# Side-chain swaps in a minibinder against an AbiV family protein

The target was an AbiV family abortive infection protein from Gammaproteobacteria.

Target sequence: MKHFPGWMLESAHSYLKAAELLDAQNLPHVSMVNAAIGMEIVLKSFISVPDQHQDTSGETYTIDVDALKAAHKHLQSTGKTPADQRRDGHDLLTLFHAVPADIRKALALDSQEDSFDRYRDVFTNSRYQYESSSWKFSDPVLMRLLRWTLANVVGYHKERGSQDAFIVSYIAKQQAGPGDA

Starting binder: MKKKMTAEEFAEKQAELFEKFLLENKGDEDFLYDEDGFFSEDFSEELYEKQASLVEKFVEQNENS

Predicted structure:
């Protein structure tokens, strides 16, 4: 079973919960930025490799640069990214394509490519949450996509026998959730 | 009994953290930006890490309300 950085998924889950609270309290643009950060973390969890350390609680991870380069070049070849633009590590469409194809298929993400394209630059264009004039629209779609994606990612790791504390806790809450007996 | 952080307070604090971090690194263009003007990977990783405790506090204070 391949080890993965469960702390990344826990962090992404915190950003999702923040996004949900922000949307519920009528701050949809701030909600959308936090959802973008959470999604970035989720996607990077599948292209992060340990820094050659044995599995310790302090293990650090490094982004698979080759996966990012291949995704970036692919998007340039299809015209989705300008040929003269350098790689943007916050671009959700680039990150989407950097996730291995078999994992994207297992997560059912391929059907959502247009959404990753539509919201690809939310963090990059946010400059800051208080610069609301730089955001011409806000909606809950990215937040809802993050929620759905996280649930699929948890299922992916469960099916592969993960005993990670976040995965186990998430599943326990879903099975014991109020009103879902 | 304990006053919980509102969404507006969270948004203000998150904005303050970002602005403070930008000012602390003012002039370090290679750390702040890549060649195309996007925030660098190193900048964003450190920013997200600095935000993490604030995000967790906001969620924790509002999870049971």
């Amino acid at each position: 079973m391949k080890h993965f950085p469960g702390w990344m998924l826990e962090s992404a889950h915190s950003y999702l919960k923040a996004a949900e609270l922000l949307d519920a309290q009528n701050l949809p643009h701030v909600s959308m930025v936090n959802a973008a950060i959470g999604m970035e973390i989720v996607l990077k969890s599948f292209i992060s490799v340990p820094d050659q350390h044995q599995d310790t609680s302090g293990e650090t991870y490094t982004i698979d640069v080759d996966a990012l380069k291949a995704a970036h070049k692919h998007l340039q070849s299809t015209g989705k990214t300008p040929a003269d633009q350098r790689r943007d590590g916050h671009d959700l469409l680039t990150l989407f394509h950097a996730v291995p194809a078999d994992i994207r298929k297992a997560l059912a993400l391929d059907s959502q490519e247009d959404s990753f394209d539509r919201y690809r630059d939310v963090f990059t264009n946010s400059r800051y949450q208080y610069e609301s004039s730089s955001w011409k629209f806000s909606d809950p779609v990215l937040m809802r996509l993050l929620r759905w994606t996280l649930a699929n990612v948890v299922g992916y790791h469960k099916e592969r026998g993960s005993q990670d504390a976040f995965i186990v806790s998430y599943i326990a809450k879903q099975q014991a959730g109020p009103g879902d007996a | 009994m304990k006053k919980k952080m509102t969404a507006e307070e969270f948004a203000e604090k998150q904005a303050e953290l970002f602005e403070k971090f930008l000012l602390e690194n003012k002039g370090d263009e290679d750390f702040l930006y890549d060649e195309d003007g996007f925030f660098s990977e190193d900048f964003s990783e450190e920013l997200y890490e600095k935000q993490a405790s604030l995000v967790e506090k906001f969620v924790e204070q509002n999870e049971n309300s």

All structures and changes in binding were predicted by a computer model, not measured at the bench.

## 1. Glu19→Arg and Val55→Phe

Glu19, in the binder's first helix, grazed target Tyr130, while Val55, in the second, rested against target Ser14 and Tyr15. Per the model, the pair probably impaired recognition severely, and the starting design remained the running best. No reliable binding pose emerged. Phenylalanine may have crowded a site suited to valine, but the charge reversal could equally have been responsible.

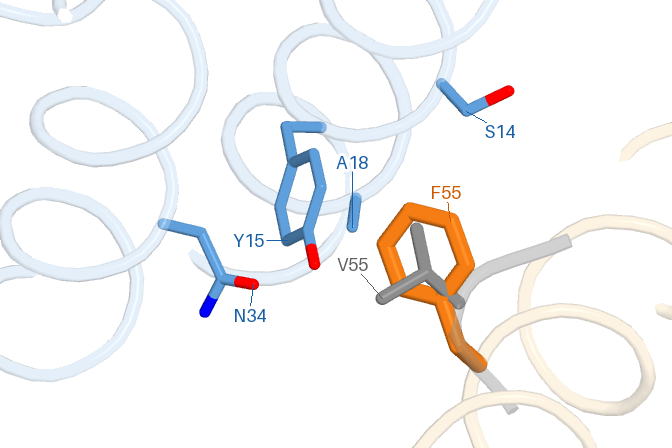
Val55→Phe, with the old side chain gray, the new one orange, and target Ser14, Tyr15, Ala18 and Asn34 blue. The close-ups each come from a single predicted structure, whose polar contacts are dashed; only those that persist from model to model count as bonds in the text.

## 2. Glu45→Gln

Glu45, in the binder's second helix, had no lasting contact with the target. With Glu45→Gln, the design ranked above the running best in predicted binding and replaced it. Glutamine lay against target Tyr61 and hydrogen-bonded to its backbone. An amide can donate a hydrogen bond where a carboxylate cannot, which plausibly explained the gain.

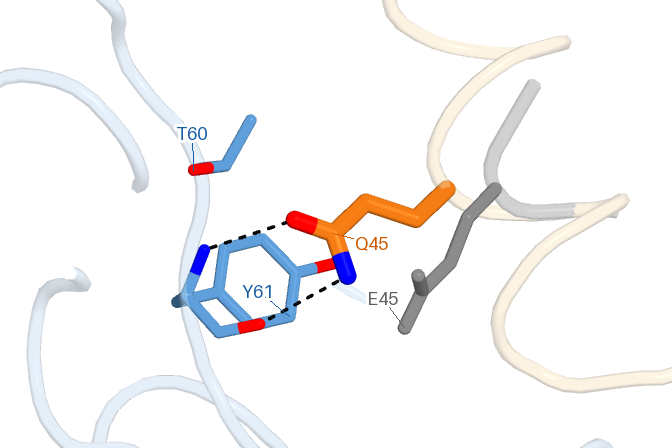
Glu45→Gln beside target Thr60 and Tyr61.

## 3. Phe39→Tyr and Glu49→Ala

Phe39, in the loop between the binder's helices, touched target Phe123 and Arg127 and made a backbone hydrogen bond with His90. Second-helix Glu49 brushed target Thr60. When both swaps were made, predicted affinity roughly held, and neither was kept. Tyrosine retained the His90 and Phe123 contacts, and alanine made no steady ones, suggesting that little of importance had changed.

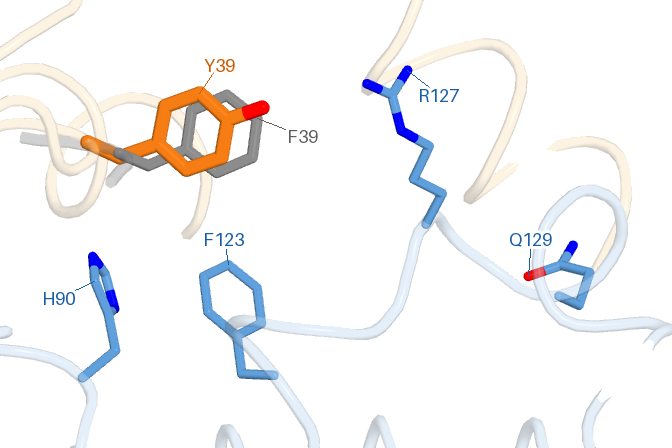
Phe39→Tyr near target His90, Phe123 and Arg127.

## 4. Ser40→Gln

Ser40, in the binder's loop, only skimmed target His90. According to the model, Ser40→Gln likely diminished binding, and it was dropped. Glutamine engaged His90 no better, while the binder shifted and its Ala7 lost a backbone hydrogen bond to target Gln25. The longer side chain may have been hard to accommodate in the earlier pose.

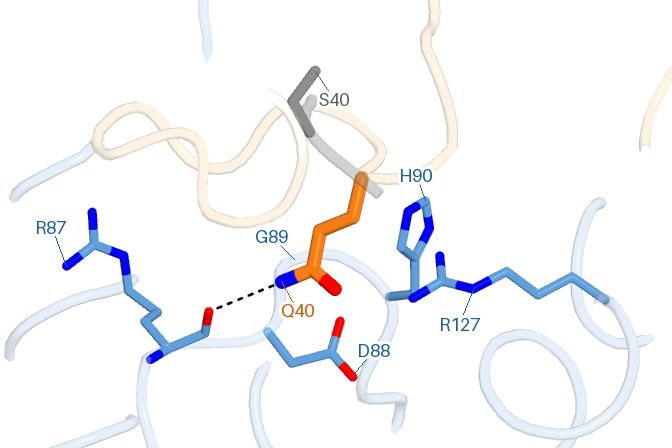
Ser40→Gln near target Arg87, Asp88 and His90.

## 5. Phe18→His and Ala52→Leu

The binder's first-helix Phe18 leaned on target Arg127, and second-helix Ala52 scarcely reached target Tyr15. Applied together, the swaps were predicted to benefit binding, and both joined Gln45 in the running best. Histidine settled against target Phe123, and leucine against target Ser11 and Tyr15. Leucine may have filled space that alanine left empty, although neither swap was tested alone.

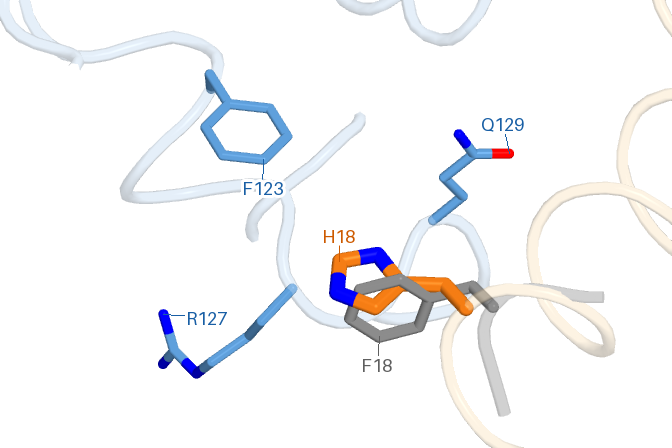
Phe18→His with target Phe123, Arg127 and Gln129.

## 6. Tyr48→Arg

Tyr48, in the binder's second helix, nestled among target Ile37, Glu40, Ile41 and Phe123 and hydrogen-bonded to Glu40. As a result of Tyr48→Arg, computed affinity decreased, so tyrosine stayed. Arginine formed a salt bridge with target Glu40, but lost contact with Ile41 and Phe123 and brought its charge near target Lys44. The ion pair apparently could not make up for that repulsion and the missing ring.

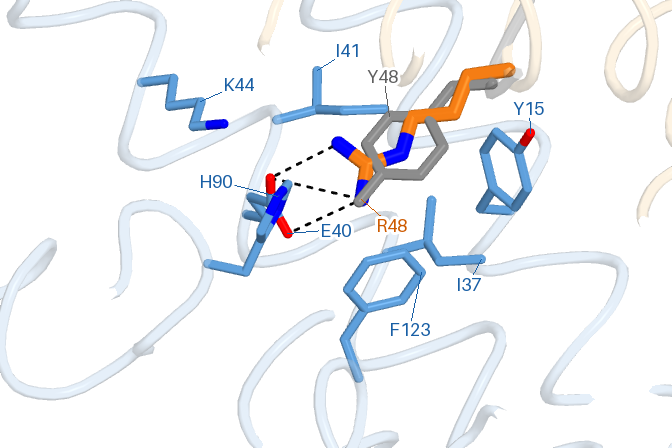
Tyr48→Arg among target Ile37, Glu40, Ile41, Lys44 and Phe123.

## 7. Thr6→Leu and Glu49→Tyr

Thr6, just before the binder's first helix, lightly touched target Gln25, as second-helix Glu49 did target Gly58. Per the model, these swaps probably left recognition about intact, and the running best stood. Leucine remained marginal and tyrosine found no stable partner, so both positions seemed peripheral.

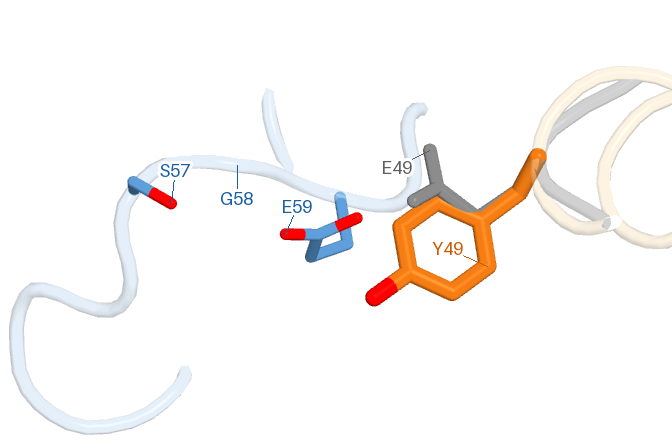
Glu49→Tyr near target Ser57, Gly58 and Glu59.

## 8. Glu41→Arg

Glu41, early in the binder's second helix, formed a salt bridge with target Lys44 and lay against target Ile63. With Glu41→Arg, the design ranked far below the running best in predicted binding and was discarded. Arginine kept only a glancing contact with Ile63. Losing the negative partner for Lys44 was the likely cause.

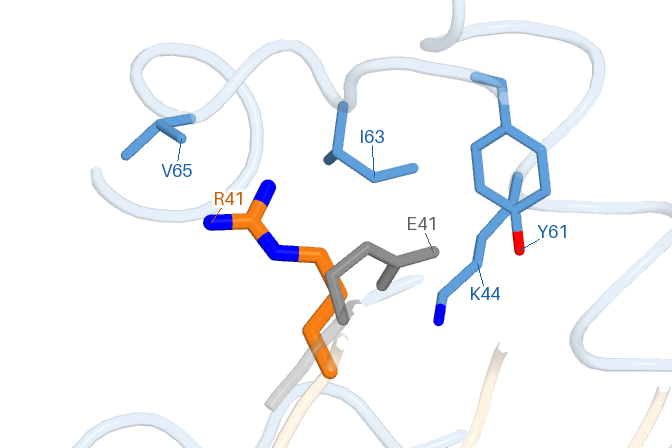
Glu41→Arg with target Lys44, Tyr61 and Ile63.

## 9. Asn62→Leu

Asn62, late in the binder's second helix, touched target Leu21 and hydrogen-bonded to target Gln25. When leucine took its place, predicted affinity fell steeply, and asparagine was retained. Leucine still met Leu21 but could not supply the hydrogen bond. That loss may have contributed, though the contacts hardly explained so large a drop.

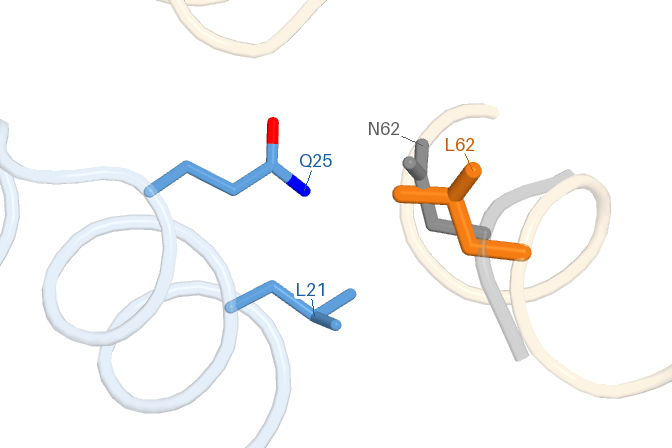
Asn62→Leu beside target Leu21 and Gln25.

## 10. Phe10→Trp and Phe39→Val

The binder's first-helix Phe10 sat against target Leu22 and Asn34, and loop Phe39 against target His90 and Phe123. From what the model showed, the pair likely diminished binding, and neither swap was adopted. Tryptophan kept only Leu22, and valine only the backbone hydrogen bond to His90. Both phenylalanines may have fitted better than their replacements, but their shares could not be separated.

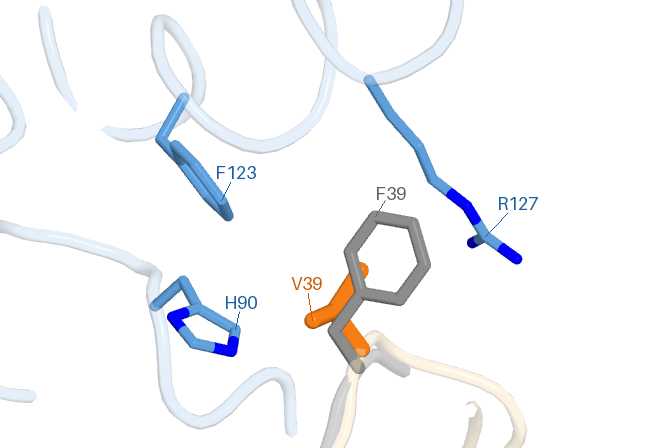
Phe39→Val near target His90, Phe123 and Arg127.

## 11. Phe38→Ser and Leu52→Tyr

Phe38, in the binder's loop, spanned target Arg86, Arg87 and Asp88, while second-helix Leu52 covered target Ser11 and Tyr15. Applied to this binder, the swaps were predicted to be detrimental and were set aside. Serine reached only Arg87. Tyrosine gave up Tyr15 and gained a hydrogen bond to target Ser14. Lost packing at either site could have outweighed the new bond.

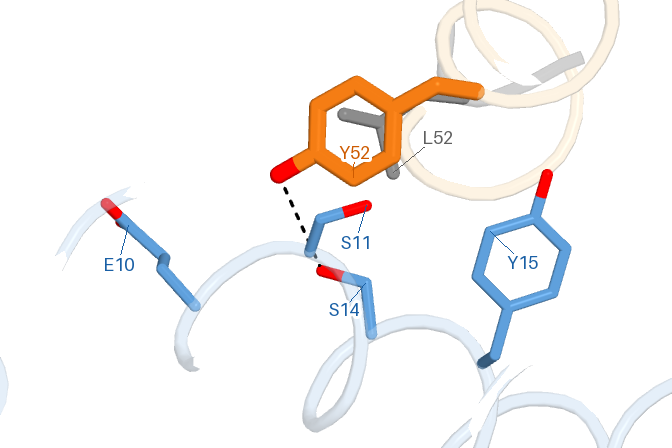
Leu52→Tyr with target Ser11, Ser14 and Tyr15.

## 12. Leu47→Asp

Leu47, in the binder's second helix, made only faint contact with target Phe123. As a result of Leu47→Asp, modelled affinity decreased sharply, and leucine stayed. Aspartate found no lasting partner, the pose moved, and binder Asp36 lost its salt bridge to target Arg87. Leucine may have supported the binder's own fold, a role ill suited to a charged residue that forms helices poorly.

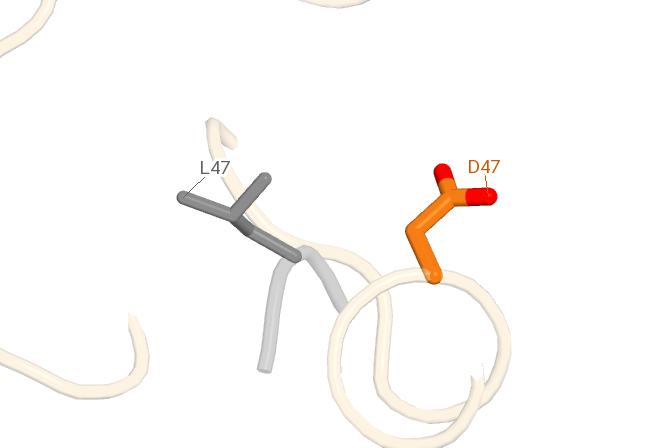
Leu47→Asp, with the old binder laid onto the new pose and no target residue near enough to draw.

## 13. Tyr48→Glu

The binder's Tyr48 still lay among target Ile37, Ile41 and Phe123, hydrogen-bonded to target Glu40. Per the model, Tyr48→Glu probably impaired recognition greatly, and it was not kept. Of those hydrophobic neighbors, glutamate retained only Ile41, and it sat close to the like charge of Glu40. Repulsion presumably compounded the loss of the ring.

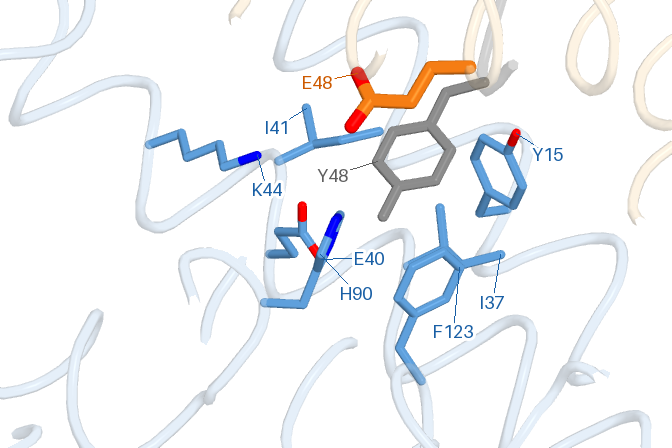
Tyr48→Glu among target Ile37, Glu40, Ile41 and Phe123.

## 14. Phe38→His and Ser44→Ala

The binder's loop Phe38 lay along target Arg86, Arg87 and Asp88, and second-helix Ser44 grazed target Glu40, Lys44 and His90. With both swaps, the design ranked above the running best in predicted binding and succeeded it. Histidine rested on Asp88 alone, and alanine just reached His90. These sparser contacts did not explain the gain, although a new hydrogen bond from binder His18 to target Asn125 suggested an indirect benefit of the pair.

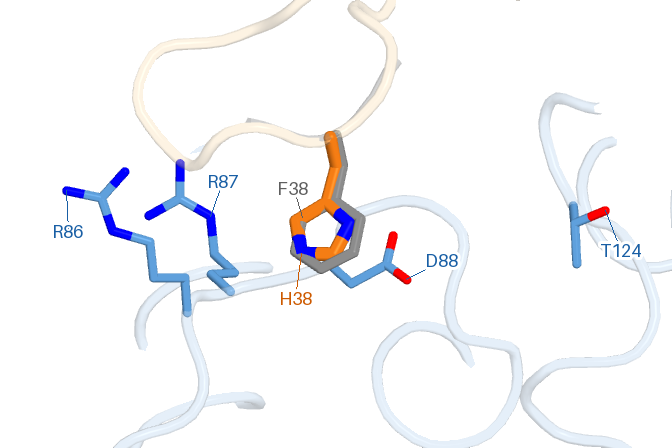
Phe38→His beside target Arg86, Arg87 and Asp88.

## 15. Glu8→Lys and Glu41→Val

The binder's first-helix Glu8 touched target Leu27, while second-helix Glu41 paired with target Lys44 and contacted Ile63. When both were replaced, expected affinity fell a long way, leaving the running best unchanged. Lysine hardly reached Leu27, and valine kept Ile63 without the salt bridge. As in design 8, the missing ion pair was a likely cause, though Glu8→Lys may also have contributed.

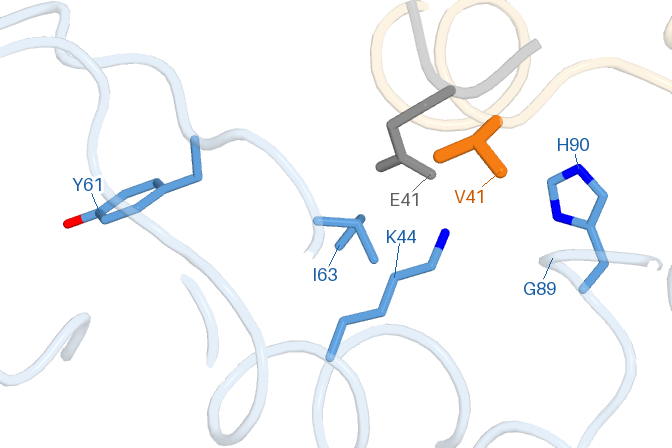
Glu41→Val with target Lys44, Tyr61 and Ile63.

## 16. His18→Tyr and Tyr48→Asp

The binder's first-helix His18 touched target Phe123 and hydrogen-bonded to target Asn125 and Tyr130. Second-helix Tyr48 occupied its hydrophobic site beside target Glu40. By the model's account, the swaps likely diminished binding, and both were rejected. The new tyrosine lay against target Arg127 without histidine's hydrogen bonds, while aspartate made only a hydrogen bond to target Tyr15. Either change could have accounted for the decline.

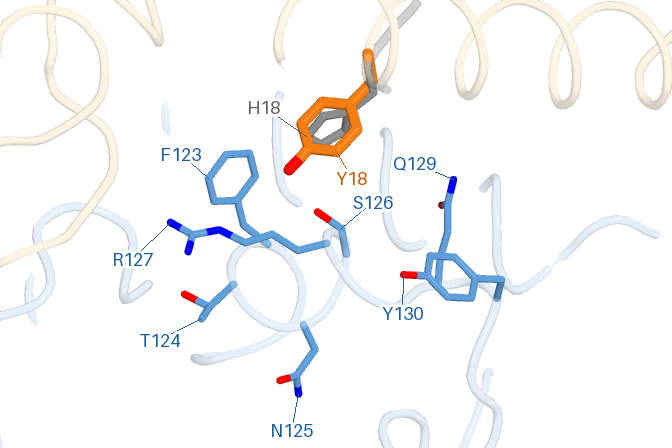
His18→Tyr near target Phe123, Asn125, Arg127 and Tyr130.

## What the target favored

Design 14 was the best overall, ranking far above the start with a confidently predicted interface. It carried Phe18→His, Phe38→His, Ser44→Ala, Glu45→Gln and Ala52→Leu.

Final binder: MKKKMTAEEFAEKQAELHEKFLLENKGDEDFLYDEDGHFSEDFAQELYEKQLSLVEKFVEQNENS

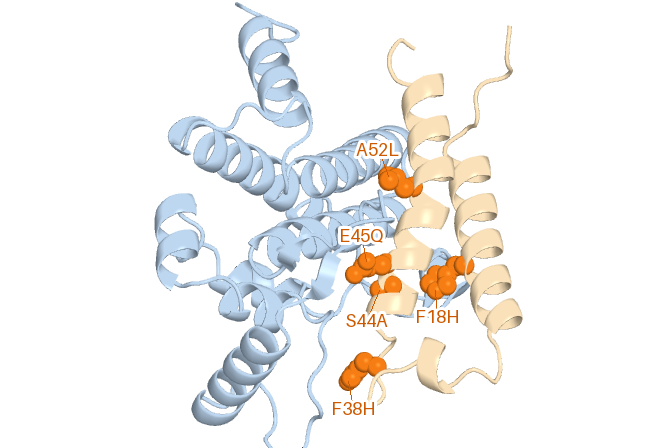
The final complex, with the target pale blue, the binder pale orange and side chains that differ from the start as orange spheres.

Single swaps gave the clearest evidence, mostly along the binder's second helix. There the predictions favored an acid at position 41 for target Lys44, glutamine at 45 for the backbone of target Tyr61, and tyrosine at 48 to combine hydrophobic packing with a hydrogen bond to target Glu40. They also preferred leucine to aspartate at 47, and asparagine to leucine at 62.

Paired swaps pointed less surely to phenylalanine at binder position 10, histidines at 18 and 38, an aromatic ring at 39, alanine at 44, and aliphatic side chains at 52 and 55. Positions 6 and 49 appeared tolerant.

The predictions favored avoiding a charge of either sign at binder position 48, loss of the acid at 41, and glutamine in place of serine at 40. They also argued against treating a residue as free to change merely because, like Leu47, it scarcely met the target.